The target is a bacterial thioesterase domain-containing protein.

Target sequence: MNPESAHLISKAISGPFAKHLSISVVEAKTGHAVLEMPIGKIHKEIDGKVSYGAIVALADTTIGIGARTVMGKGEESATLEIQIIQLEQTSASHLISNSIIRREDDMLITGTVTVSDKHGNEIAIGQGTFAIFQANQSPTHIKTSAPS

Starting minibinder sequence: QSDEEYRRLFRRLARMLDLAIRRAEENGDDGDYADIAFIAAEIQHLARLLKRLIKAMKKRGISIQ

The predicted pose of the binder on its target:
Amino acid sequence: MNPESAHLISKAISGPFAKHLSISVVEAKTGHAVLEMPIGKIHKEIDGKVSYGAIVALADTTIGIGARTVMGKGEESATLEIQIIQLEQTSASHLISNSIIRREDDMLITGTVTVSDKHGNEIAIGQGTFAIFQANQSPTHIKTSAPS
Amino acid sequence: QSDEEYRRLFRRLARMLDLAIRRAEENGDDGDYADIAFIAAEIQHLARLLKRLIKAMKKRGISIQ
């Protein structure tokens, strides 16, 4: 993993949202990211189960960090699709999330993500697809006509 | 989580598996067996995820096709 990717990963996980959820990087290497999230009061629904939103946030962050591990200097990405399905409810006190990423070519990244508890029970799974483009080479019509 | 969300993830994982199998066939034809070993691990992983998703879909009564 190149130094620019390591820096961008550090910045992405240092933001207020990741800090609010206590999401941290355990490992990031080419094509692979492992993140963790200890579960506190803010993560739980009223019934004491870990909220769907917290689980999705962990999974989404994990696959996004994984995608950055296969991107080079000056490259940017855009999410084409991301789908995360919670397989079962959990009262776990700690969640671990793993992404496995494949760079298909110069323009496309695909990957999967799995969220587990400490006992290896799979809580959620998902996939993501990302387009890659060069930040210093703007397409002649990159400006969107999307309204605000 | 709607039934269509499960089916969409199923279709995407199944497509990823199909593509991984195709890559393994192409590398075998080219004699690149080191890459085949890495692709085989990917195939195992995707199959495992599909198995878990199918189990969850059956539990919810969601048809596979």

All structures and outcomes here are model predictions, so experiments might show different effects on binding.

## Trial 1

Problem: R23, in the binder's first helix, lies against the target's R102, close to its like charge. What does R23→Y do?

Solution: The variant ranks worse. Y23 has no lasting contact with the target. Elsewhere, binder E42 gains a salt bridge to R102 and binder L9 a backbone hydrogen bond with target Q83, but binder R12 loses its hydrogen bond to target T129. Arginine's reach may be worth more than relief from the repulsion.

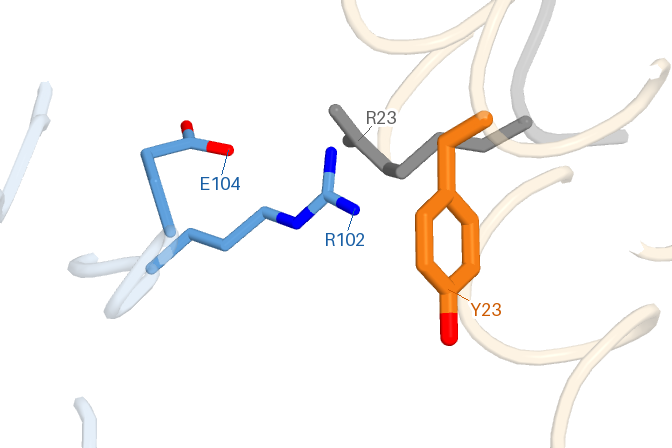
R23→Y beside target R102 and E104, with the old side chain gray, the new one orange and target residues blue. Dashes in these pictures mark polar contacts in a single prediction; only those that persist from model to model count as bonds in the text.

## Trial 2

Problem: F38, in the binder's second helix, makes no consistent contact with the target. How does F38→I fare?

Solution: It is predicted to be harmless, ranking about level with the baseline, the best design so far. I38 also stays off the target, which probably explains the indifference. The substitution is not kept.

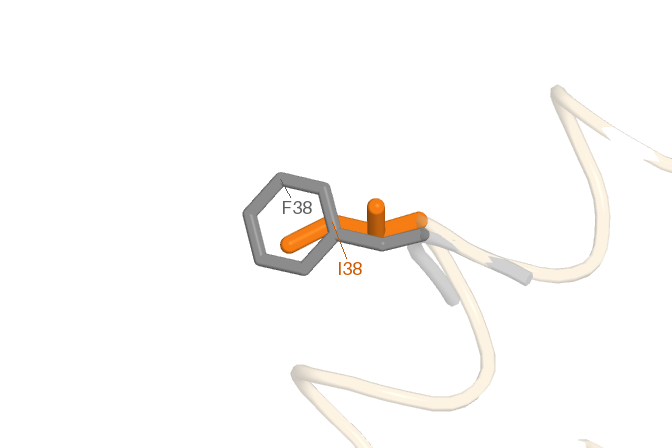
F38→I, with no target residue near enough to draw.

## Trial 3

Problem: R8, in the binder's first helix, forms a salt bridge with target E81 and leans on Q83. What happens when R8→S joins R23→Y, beside target R102?

Solution: The pair ranks worse. S8 hydrogen-bonds to Q83 but cannot replace the salt bridge, and Y23 again leaves the interface. New backbone hydrogen bonds between binder E5 and L9 and target Q83 evidently do not compensate. Since R23→Y is unfavorable alone, serine's share is uncertain.

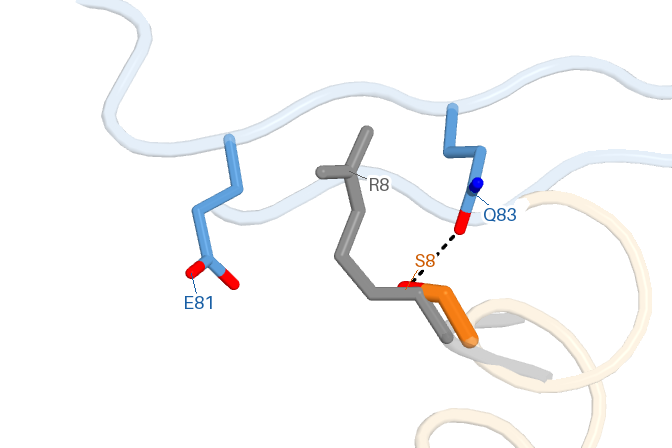
R8→S near target E81 and Q83.

## Trial 4

Problem: E5, early in the binder's first helix, only grazes target Q83 and I85. What is the effect of E5→I?

Solution: The model predicts it to be harmful. I5 rests against both residues, and binder L9 now meets Q83 too, so the contacts do not explain the result. Perhaps glutamate better suits the exposed start of a helix.

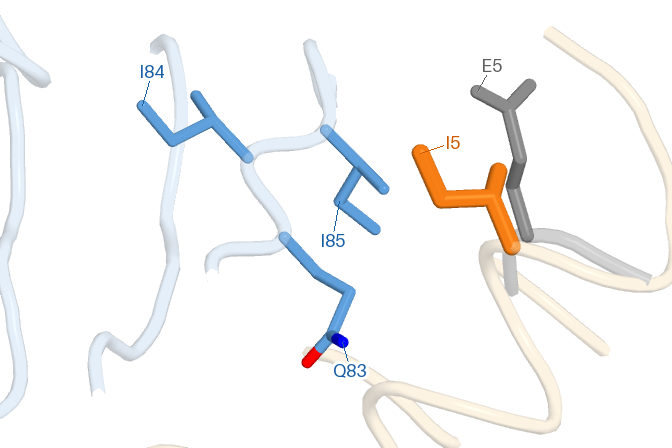
E5→I alongside target Q83, I84 and I85.

## Trial 5

Problem: Binder L9 nestles among target I85, I125, G126 and Q127, while L53, in the second helix, touches I125. How do L9→H and L53→Y fare together?

Solution: They rank far worse, and the model cannot place the binder reliably. Larger, more polar rings probably fit this hydrophobic patch poorly, though either substitution could be responsible.

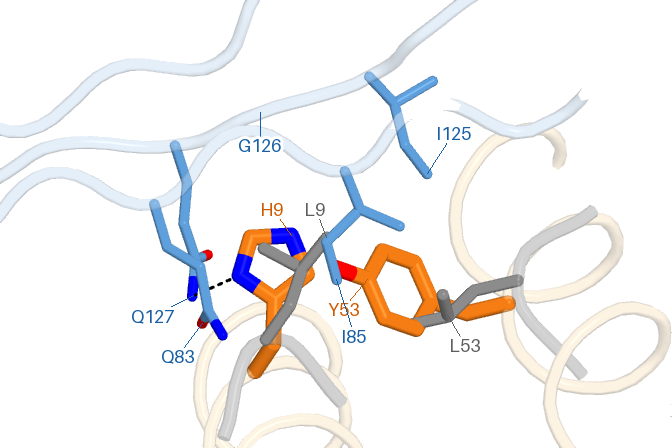
L9→H and L53→Y around target I85, I125, G126 and Q127.

## Trial 6

Problem: The binder's terminal Q1 touches target Y52, I85 and Q86 and hydrogen-bonds to the Q86 backbone. What follows from Q1→N?

Solution: This variant ranks worse. N1 keeps the backbone bond and adds a hydrogen bond to target Y52, but no longer packs against Q86. The shorter side chain may give up more than it gains.

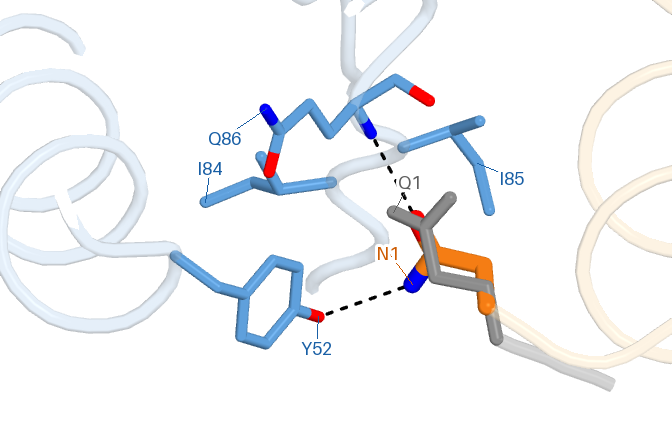
Q1→N among target Y52, I84, I85 and Q86.

## Trial 7

Problem: H45, in the binder's second helix, rests on target I100 and hydrogen-bonds to T112. How does H45→Q compare?

Solution: Glutamine is predicted to be harmful. It still meets I100, but its hydrogen bond goes to target T114. Binder L9 trades contact with target G126 for Q83, and binder E42 pairs with target R102. The rigid histidine ring may hold the helix in a more suitable position.

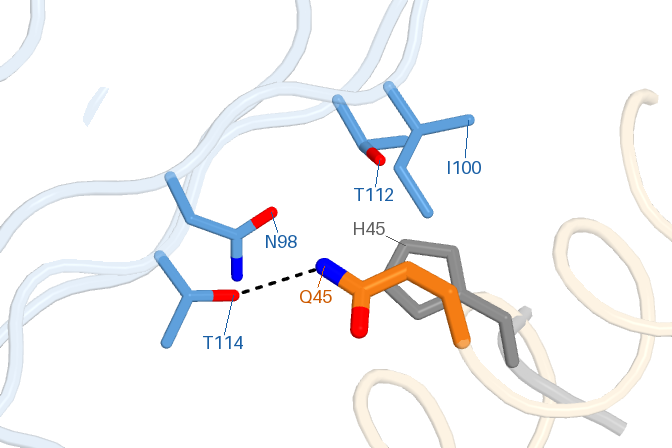
H45→Q near target I100, T112 and T114.

## Trial 8

Problem: R52, in the binder's second helix, lies against target L87 and E122, forming a salt bridge with the latter. What comes of combining R52→L with R23→Y, next to target R102?

Solution: The combination ranks far worse, with no dependable binding arrangement. Removing arginines at separate parts of the interface may be too much at once, but leucine's own effect is not isolated.

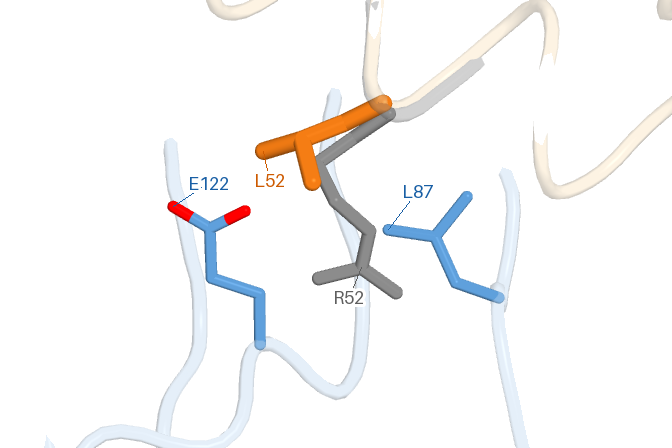
R52→L near target L87 and E122, with the variant laid onto the baseline's pose.

## Trial 9

Problem: Binder E5 brushes target Q83 and I85, and binder L13 brushes T112, I125 and Q127. Binder R23 meets target R102, and binder R52 pairs with E122. What do E5→Y, L13→K, R23→N and R52→E do together?

Solution: They are predicted to be very harmful, leaving the binder's position uncertain. Lysine would bring charge near hydrophobic I125, and glutamate would face acidic E122. Both are plausible causes, and neither is isolated.

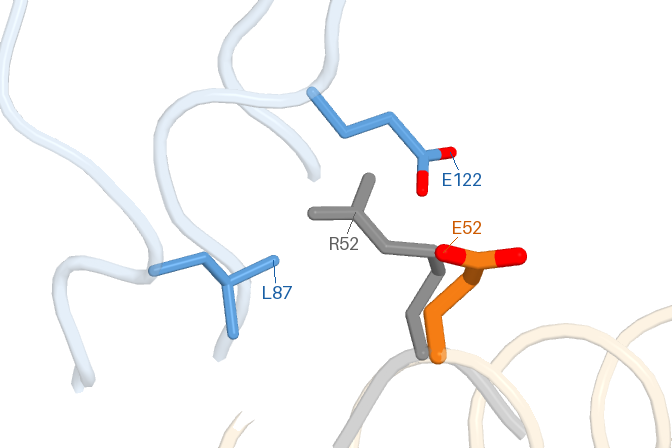
R52→E near target L87 and E122, superimposed on the baseline's pose.

## Trial 10

Problem: Binder Q1 contacts target Y52, I85 and Q86, and L49, in the second helix, sits against T112 and I125. How does the design respond to Q1→S with L49→H?

Solution: It ranks far worse, and no trustworthy complex emerges. Histidine may disrupt a close hydrophobic fit, while serine may be too short to keep the terminal contacts.

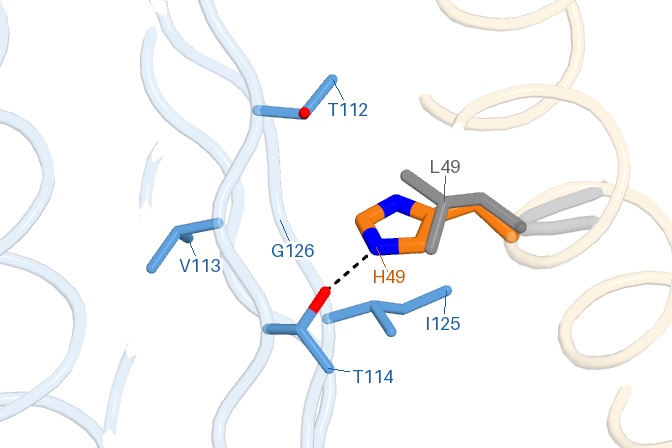
L49→H facing target T112, T114 and I125.

## Trial 11

Problem: Binder Q1 lies by target Y52, I85 and Q86, and binder L13 just reaches T112, I125 and Q127. D35 and I39, in the second helix, have no regular target contact. What results from Q1→N, L13→F, D35→G and I39→S?

Solution: The set ranks better, and all four substitutions enter the baseline. F13 settles against target I125 and G126, while N1 hydrogen-bonds to target Y52 and the backbones of I84 and Q86. G35 and S39 stay off the target. Binder E42 gains a salt bridge to target R102, and binder R8 stops leaning on Q83. Fuller packing by phenylalanine is an attractive explanation, since Q1→N alone is unfavorable, but no trial tests it separately.

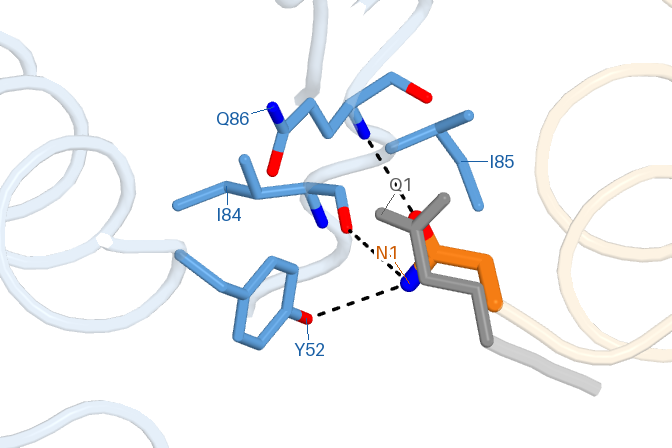
Q1→N beside target Y52, I84, I85 and Q86.

## Trial 12

Problem: In the new baseline, binder R52 touches target L87 and forms salt bridges with E88 and E122. What does R52→L do alone?

Solution: It is predicted to be harmless, with little change in rank, and is not adopted. L52 lies against E122. Nonpolar packing may roughly offset the lost salt bridges, which are often worth little when exposed to water.

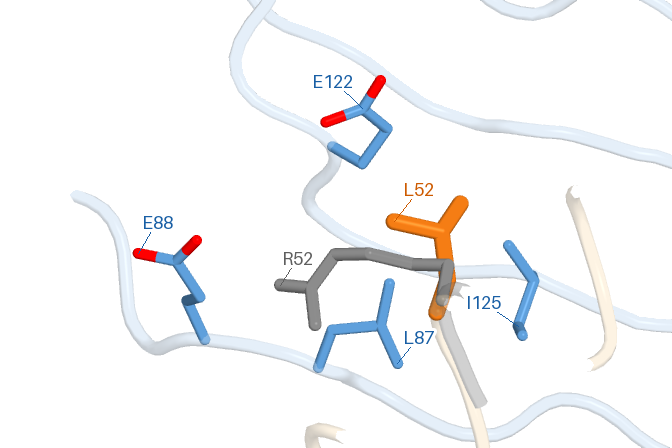
R52→L among target L87, E88, E122 and I125.

## Trial 13

Problem: Binder R23 still adjoins target R102 and now also forms a salt bridge with E104. How does R23→Y fare in this setting?

Solution: It again ranks worse. This time Y23 does touch R102 and hydrogen-bonds to E104. A neutral hydroxyl may be a poor replacement for the charge pair, although that would not account for the loss in trial 1.

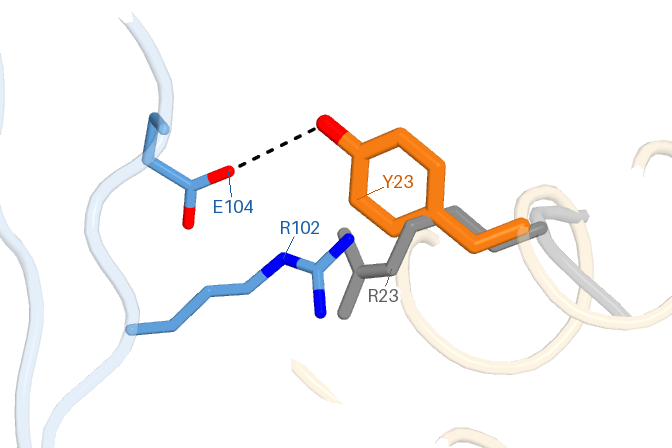
R23→Y next to target R102 and E104.

## Trial 14

Problem: Binder R52 contacts target L87, E88 and E122, and its neighbor L53 rests on target I125. What is predicted for R52→Y with L53→Y?

Solution: The variant ranks far worse and cannot be positioned with confidence. Adjacent tyrosines may crowd the site. L53→Y also appears in trial 5, which makes it a suspect without proving it responsible.

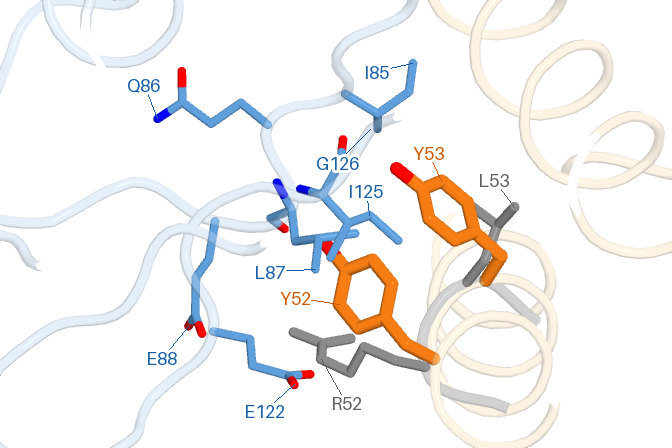
R52→Y and L53→Y near target L87, E88, E122 and I125, overlaid on the baseline's pose.

## Trial 15

Problem: L46, in the binder's second helix, makes only glancing contact with target T112. What is the effect of L46→H?

Solution: It is predicted to be very harmful. H46 touches T112 just as lightly, so target contacts offer no explanation. Leucine may help pack the binder's helices together, a role that polar histidine would fill poorly.

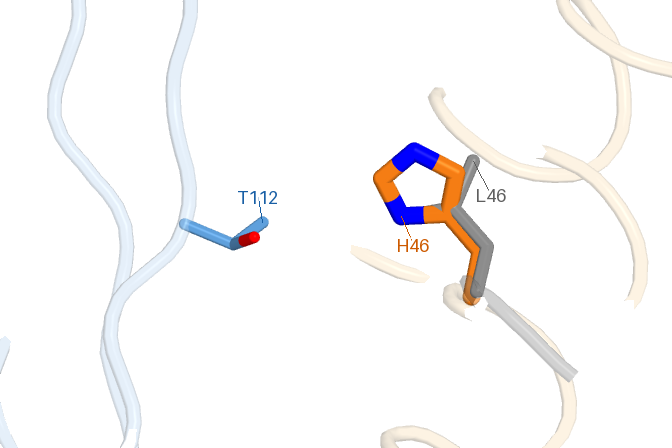
L46→H near target T112.

## Trial 16

Problem: Y6, in the binder's first helix, lies on target I85, and binder F38 now skims target R102. How do Y6→H and F38→I fare?

Solution: The pair ranks better and is carried forward. H6 keeps the I85 contact, I38 stays clear of the target, and binder R60 gains a hydrogen bond to the backbone of target L87. The smaller ring may let the second helix's end approach. F38→I alone is neutral in trial 2, which points toward H6, though that baseline is different.

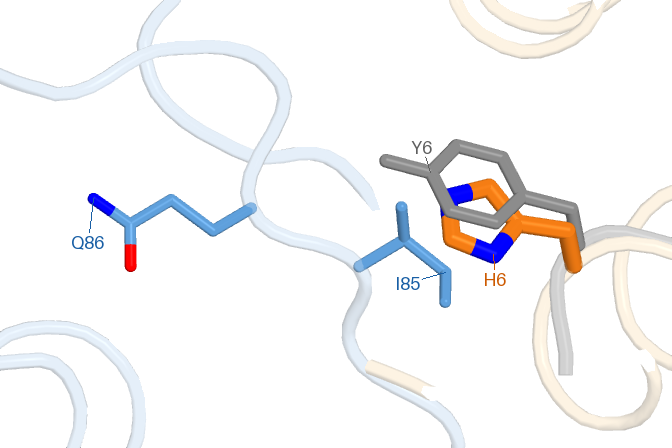
Y6→H beside target I85 and Q86.

## Trial 17

Problem: Binder R52 now touches target L87 and forms a salt bridge with E122, but not E88. What does R52→L do here?

Solution: It is predicted to be helpful and joins the baseline. L52 fits against target L87, E122 and I125, although binder R23 loses its salt bridge to target E104. Compared with trial 12, arginine has less to lose and leucine reaches more hydrophobic surface, which may explain the different result.

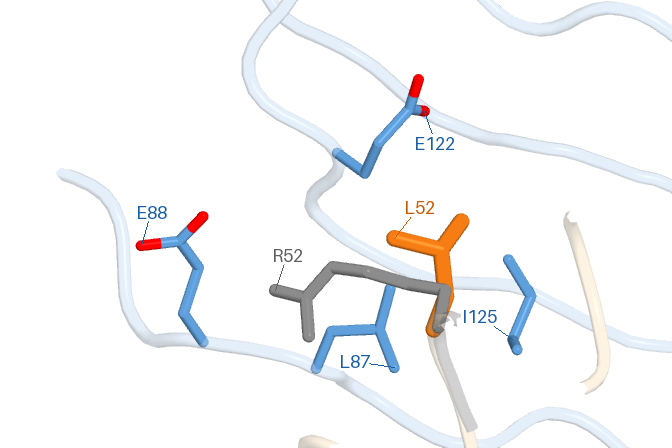
R52→L against target L87, E88, E122 and I125.

## Trial 18

Problem: R12, in the binder's first helix, lies along target Q127 and hydrogen-bonds to T129, while binder L46 grazes T112. What happens with R12→A and L46→H?

Solution: The design ranks far worse, and its placement becomes unreliable. Alanine could not make arginine's hydrogen bond, but L46→H is very unfavorable alone, so the cost of R12→A remains unknown.

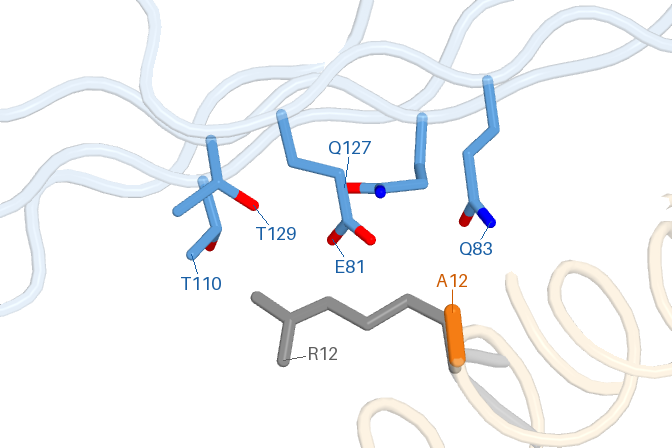
R12→A near target E81, Q127 and T129, laid onto the baseline's pose.

## The final design

The best design comes from trial 17 and carries Q1→N, Y6→H, L13→F, D35→G, F38→I, I39→S and R52→L. It ranks far better than the start, and its interface is predicted with confidence.

Final sequence: NSDEEHRRLFRRFARMLDLAIRRAEENGDDGDYAGIAISAAEIQHLARLLKLLIKAMKKRGISIQ

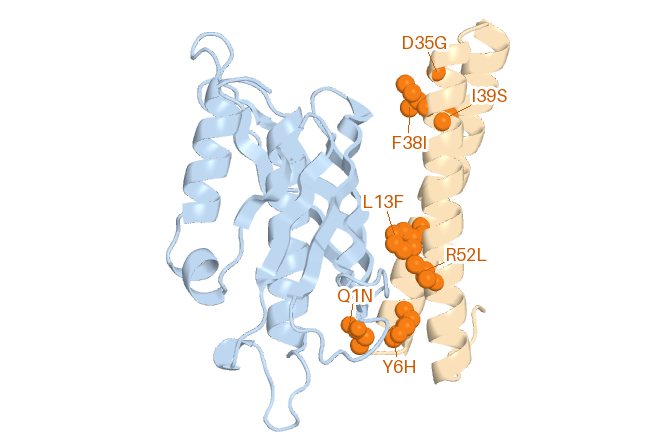
The final complex, with the target pale blue, the binder pale orange and side chains that differ from the start as orange spheres.

## What this target wants

The predictions favor a hydrophobic center over the target's strands. Binder L9 covers target I85, G126 and Q127, F13 meets I125 and G126, and M16 and L49 rest on T112. L49 and L52 also reach I125, with leucine preferred at binder position 52 only in the setting where it contacts both L87 and I125.

Around that center, the modelled interface relies on polar side chains. Binder H45 bonds to target T112, R12 to T129, and N1 and R60 to the backbone around Q86, while the H6 ring lies on I85. Binder E42 and R48 pair with target R102 and E122. In the binder, the predictions favor histidine over glutamine at 45, arginine over tyrosine at 23, and glutamate over isoleucine at 5.

They argue most clearly against histidine at binder position 46, despite its slight target contact. Histidine at 9 or 49, lysine at 13, glutamate or tyrosine at 52 and tyrosine at 53 also look risky, though these appear only in combinations.